Q: A tyrosine sits among acidic and hydrophobic residues on a helical patch of Thermonema TsaE, a tRNA threonylcarbamoyladenosine biosynthesis protein. A 65-residue minibinder faces it with two helices.

Target: MAIQISCTSLKDLPHVVEQVFDISEGIVVWALDGDLGAGKTTFLQAAGKHLGIAEAIQSPTFSLVNEYRLPSGAPVYHFDFYRINTPEEALDIGVEEYFYSGARCWIEWASCIEPYLPVPRLSIHIRRRENEERIFEIERYE

Starting binder: PETKTVKIGGRSFTIDLRDDAAYYESLRRLREAIAELARASSDPAKVNREAAEAFREIREARARR

The two are predicted to dock like this:
Amino acid sequence: MAIQISCTSLKDLPHVVEQVFDISEGIVVWALDGDLGAGKTTFLQAAGKHLGIAEAIQSPTFSLVNEYRLPSGAPVYHFDFYRINTPEEALDIGVEEYFYSGARCWIEWASCIEPYLPVPRLSIHIRRRENEERIFEIERYE
Amino acid sequence: PETKTVKIGGRSFTIDLRDDAAYYESLRRLREAIAELARASSDPAKVNREAAEAFREIREARARR
Repeated sequence: MAIQISCTSLKDLPHVVEQVFDISEGIVVWALDGDLGAGKTTFLQAAGKHLGIAEAIQSPTFSLVNEYRLPSGAPVYHFDFYRINTPEEALDIGVEEYFYSGARCWIEWASCIEPYLPVPRLSIHIRRRENEERIFEIERYE
Repeated sequence: PETKTVKIGGRSFTIDLRDDAAYYESLRRLREAIAELARASSDPAKVNREAAEAFREIREARARR
């Protein structure tokens, strides 16, 4: 069952983030998809601020994963599979260990490794509309 | 070694380590079994912690093959 949230400007983004956390109901593995420029990393930066992560969230460039810390000290893992050639490359870095660890995982370009995504997870698909509007389509997979 | 055996939720699973196709199929079957175990468990978080450990052991064994 998918839920849609409209985001008309960057000023709306904190409210969108709050809604996404509410919809997630504690699911920590988030799978993000959307075209280049759709706003995946920008959304995760706002989500990081919401959680009190001190570091600015940046997509990994040549690595597949970056690690951040919540104020509690618990890890947050940020993956970006944009540059992956085969889904099996994700298995080679041991993504399943992360996905089942109980730690928060934010996965950009998650469709690139679709067969290996866990349940439960939150699916977030971001589409651009006219006039800089973004539509967030959100679904829990349980 | 040609196989690795792991335990999750009191059940044993054997993973083929040698042939790529058999390896990835073993992992697919394991993921399905984990989902079933977690749905049936009174403590799904424990099943998932055991799964994380099992995947670590499998990756290490695969690297040594």

What is the evidence here?

A: Structures and binding changes alike are computed, not measured. Each round is compared with the parent, the best design so far.

Q: Binder A51, in helix 2, rests against that tyrosine, target Y100. Should I expect A51→V to boost binding?

A: No, expect a large decline. No reliable binding mode emerges, perhaps because a branched side chain crowds the ring.

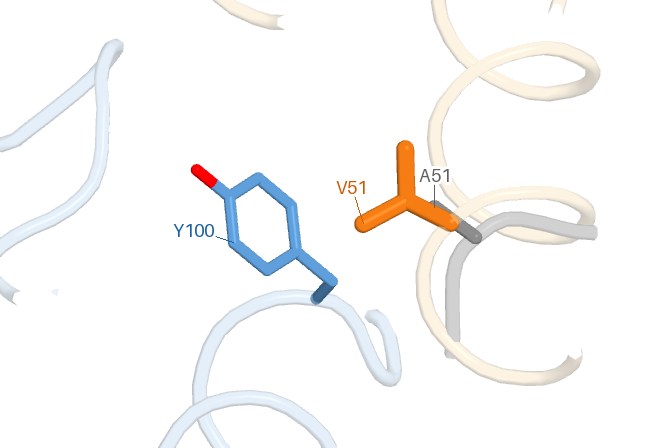
A51→V beside target Y100, with the old side chain gray, the new one orange and target residues blue. Dashes in these pictures mark polar contacts in a single prediction; a bond that most other predictions lack is treated as absent in the text.

Q: Binder L27, in helix 1, contacts target L91. Is L27→S stronger, weaker or unchanged?

A: Weaker, by prediction. Serine hydrogen-bonds to target E96, but that probably cannot repay the lost hydrophobic contact.

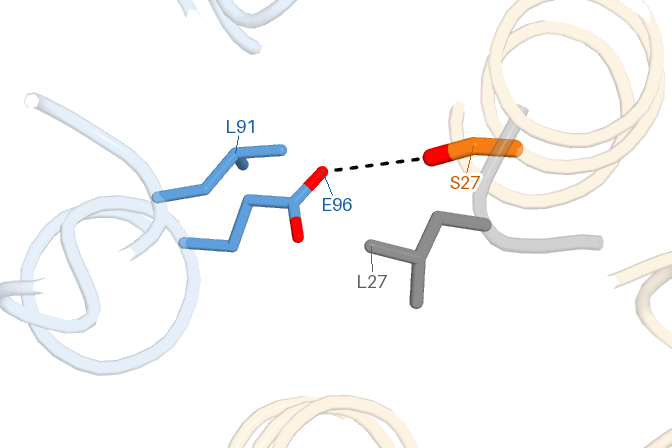
L27→S with target L91 and E96.

Q: Binder I34, in helix 1, leans on target Y100. I34→F: good idea or bad?

A: Bad idea; predicted binding drops. The complex becomes uncertain, and phenylalanine may be too bulky here.

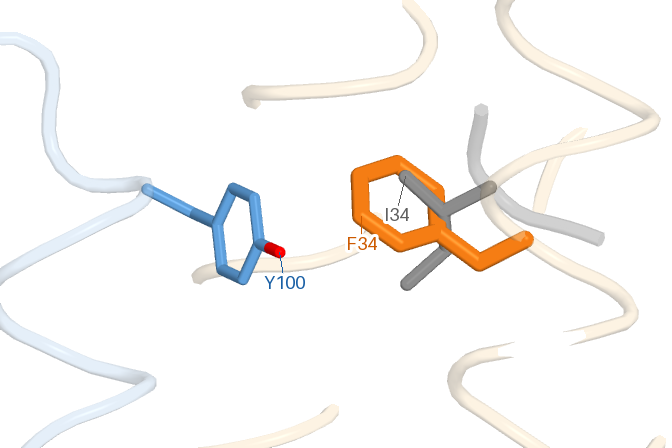
I34→F with target Y100.

Q: Neighboring binder A35 has no consistent target contact. Would A35→E help or hurt?

A: Help, as modelled. Glutamate hydrogen-bonds to target Y100 and the V119 backbone, and lies against V119. It seems to reach polar partners that alanine cannot. This becomes the parent.

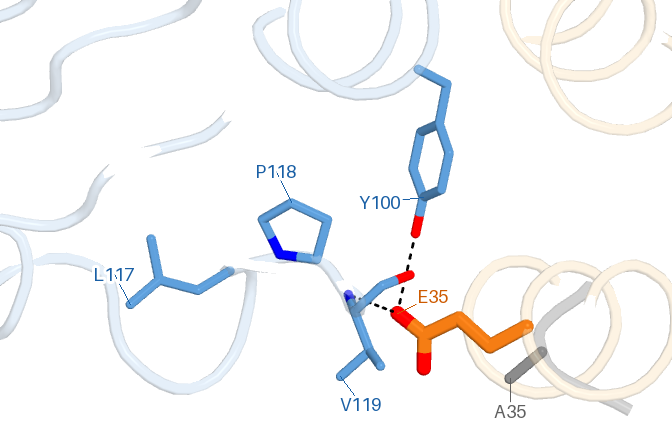
A35→E with target Y100, L117, P118 and V119.

Q: Binder N48, in helix 2, only grazes target Y100. Is N48→V a weaker or stronger partner?

A: Much weaker, the prediction says. Valine still grazes the ring, while binder R31 loses its salt bridge to target E96. The pose may shift, but the local contact does not explain the drop.

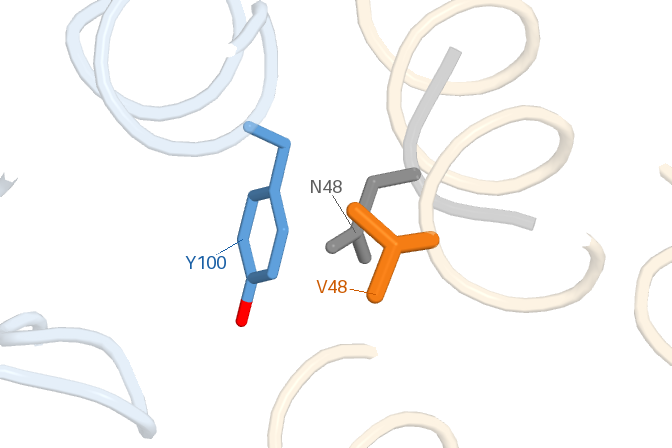
N48→V with target Y100.

Q: Binder E35 holds target Y100 and V119, loop residue S42 has no regular contact, and N48 skims Y100. Should I expect a boost from E35→R, S42→D and N48→T together?

A: No, expect a steep decline, with no dependable pose. Losing the glutamate's hydrogen bonds is a plausible cause, but the three edits cannot be separated.

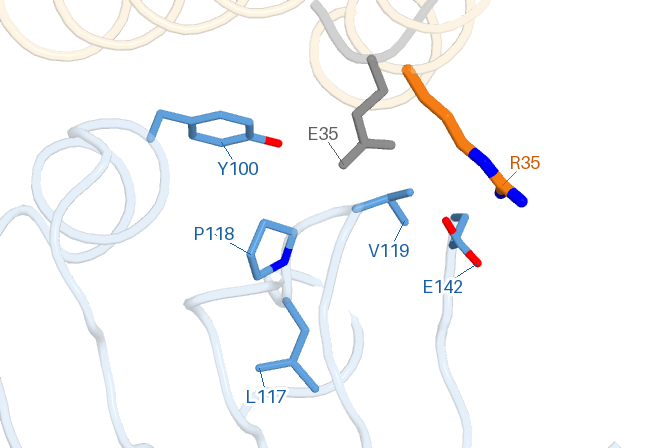
E35→R with target Y100, L117, P118, V119 and E142.

Q: Binder A22, in helix 1, makes no lasting target contact. Where does A22→E fall: stronger, weaker or no change?

A: Essentially no predicted change. Glutamate finds no partner either, so it probably faces solvent. The parent stays.

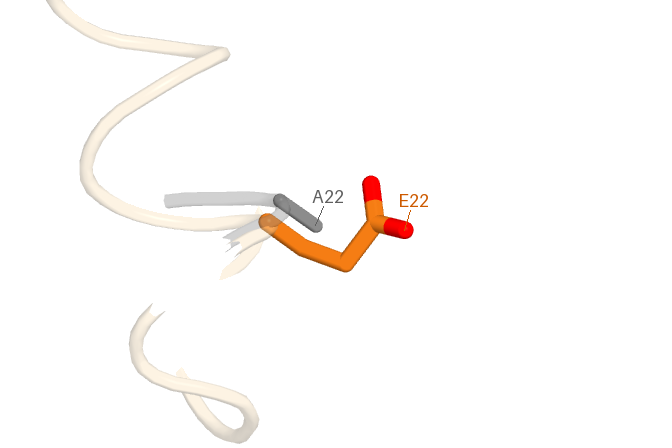
A22→E, with no target residue close enough to draw.

Q: Binder R56, in helix 2, lies against target E97. R56→S: good idea or bad?

A: Bad idea; computed affinity falls. Serine still touches E97, but the bridge from binder R31 to target E96 disappears. Positive charge likely suits this acidic stretch.

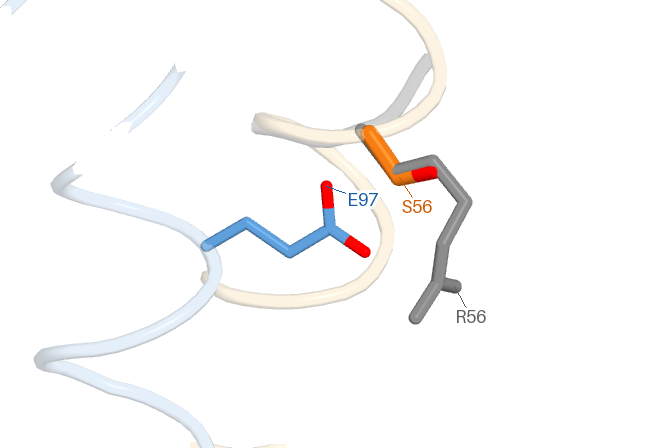
R56→S with target E97.

Q: Binder Y24, in helix 1, covers target E88 and L91 and hydrogen-bonds to D92. Would Y24→E help or hurt?

A: Hurt badly, in the model, which finds no convincing pose. The ring's packing is probably missed, and the new negative charge would face two acidic residues.

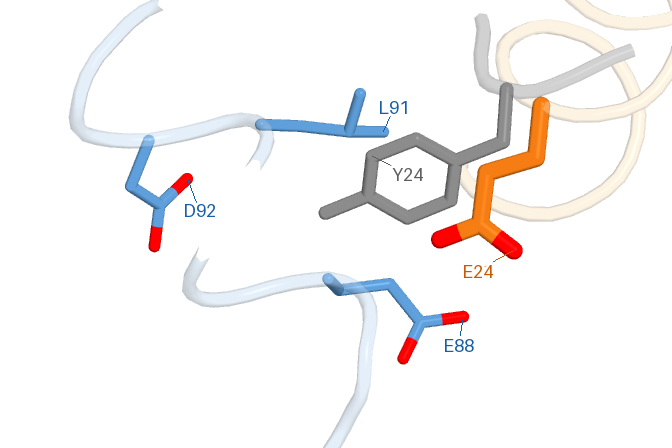
Y24→E with target E88, L91 and D92.

Q: Back to binder I34, against target Y100. Does I34→V make a weaker or stronger partner?

A: Stronger, by prediction. Valine keeps the contact, and binder R31 and E35 now pack against Y100 too. Binder A51 and A52 leave the ring, with A52 meeting target S101. A smaller side chain may let helix 1 settle closer, consistent with phenylalanine's decline. This is the new parent.

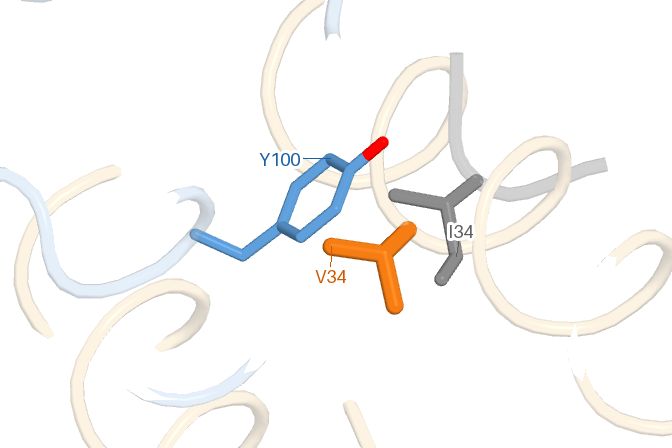
I34→V with target Y100.

Q: Binder F55, in helix 2, spans target E96, E97 and Y100. Should I expect F55→E to improve binding?

A: No, expect a sharp decline. No credible complex forms, probably because a broad hydrophobic surface gives way to negative charge beside two glutamates.

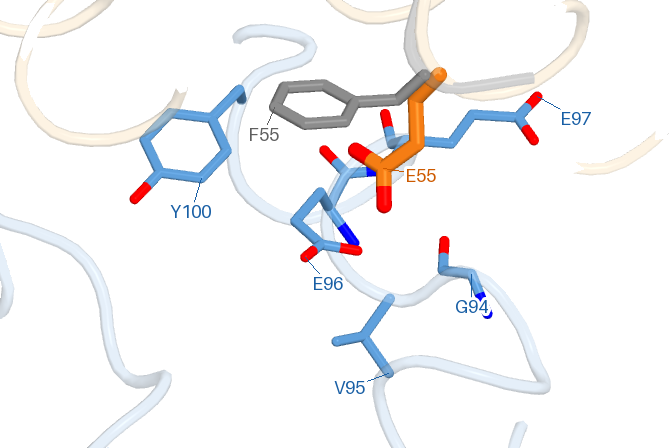
F55→E laid onto the parent's pose, with target G94, V95, E96, E97 and Y100.

Q: Binder Y24 still touches target E88, L91 and D92. Sort Y24→R: stronger, weaker or no change?

A: Far weaker, as computed. Arginine retains only the E88 contact. With both charges faring poorly, the ring and its hydroxyl seem to matter more than complementing the acids.

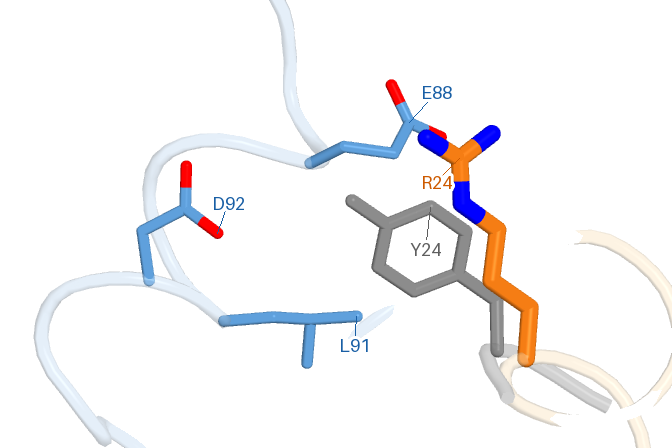
Y24→R with target E88, L91 and D92.

Q: In this parent, binder R56 both touches target E97 and forms a salt bridge with it. R56→L: good idea or bad?

A: Bad idea; predicted binding plunges. Leucine keeps the touch and binder A52 regains target Y100, but the bridge is gone. As with serine, contact without charge seems insufficient.

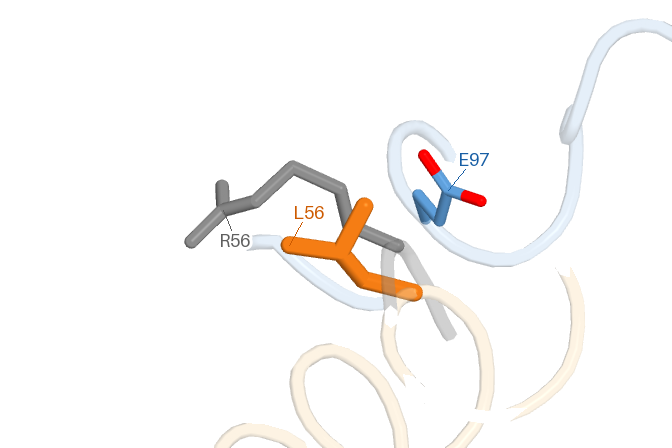
R56→L with target E97.

Q: Would F55→P help or hurt, replacing the binder ring that sits on target E96, E97 and Y100?

A: It is predicted to hurt greatly, leaving the placement unresolved. Like glutamate, proline removes the ring, and it may also kink helix 2.

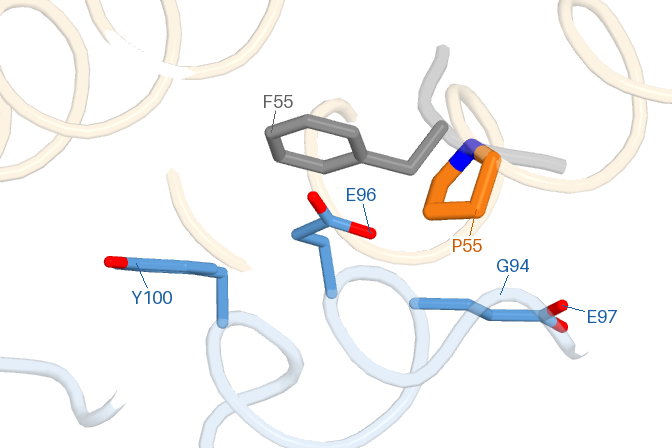
F55→P laid onto the parent's pose, with target G94, E96, E97 and Y100.

Q: Binder D19 in a loop, A38 in helix 1 and A54 in helix 2 all lack consistent target contacts. Do D19→S, A38→V and A54→G together make a weaker or stronger partner?

A: Stronger, in the model. None of the new residues engages the target steadily, so contacts do not explain the gain, and no single edit earns the credit. All three pass into the parent.

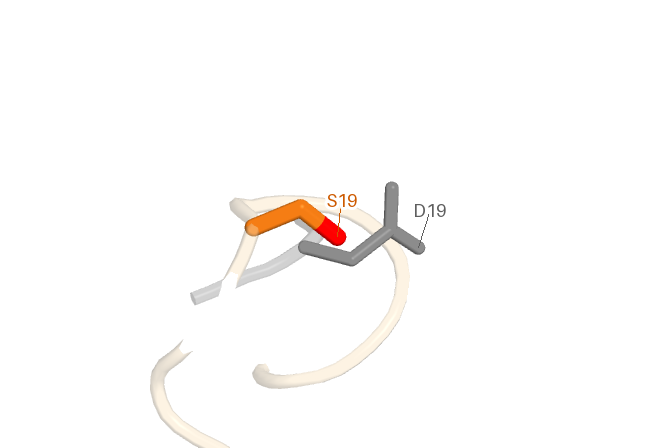
D19→S, with no target residue near enough to show.

Q: Binder E35 hydrogen-bonds to target Y100 and V119, A52 touches E97 and S101, and R59, in helix 2, brushes D92, I93, G94 and E97. Should I expect a boost from E35→K, A52→L and R59→W?

A: No, expect a large decline and no trustworthy pose. Lysine cannot accept hydrogen bonds as glutamate does, and the bulkier residues may crowd the interface, but their shares are unknown.

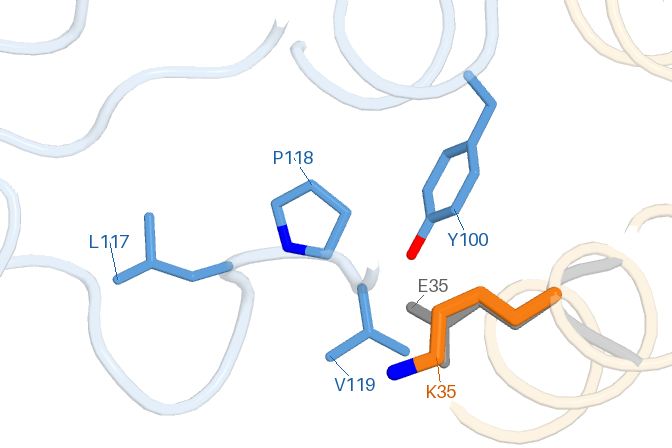
E35→K laid onto the parent's pose, with target Y100, L117, P118 and V119.

Q: Which design is best overall?

A: The one carrying D19→S, I34→V, A35→E, A38→V and A54→G. It is predicted to bind far better than the start, with a confidently modelled interface.

Final binder: PETKTVKIGGRSFTIDLRSDAAYYESLRRLREAVEELVRASSDPAKVNREAAEGFREIREARARR

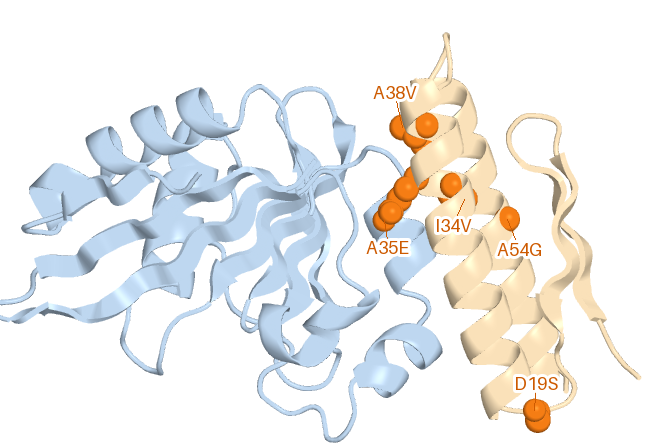
The final complex, with the target pale blue, the binder pale orange and the changed side chains as orange spheres.

Q: What does this target want from a binder?

A: The predictions favor surrounding target Y100 with a compact hydrophobic residue at binder 34, a hydrogen-bonding glutamate at 35 and an aromatic ring at 55. Binder N48 is worth keeping too, and ends up hydrogen-bonded to the Y100 backbone.

Target L91 suits binder L27 and Y24, whose hydroxyl can reach target D92. The acidic residues suit arginines: binder R31 pairs with target E96, R56 with E97 and R62 with D92, though edits probe only R56.

The predictions argue against extra bulk at binder 34 or 51, valine at 48, serine at 27, either charge at 24, losing the ring at 55 and removing the charge at 56. Positive residues at 35 also look unpromising, though they appear only alongside other edits.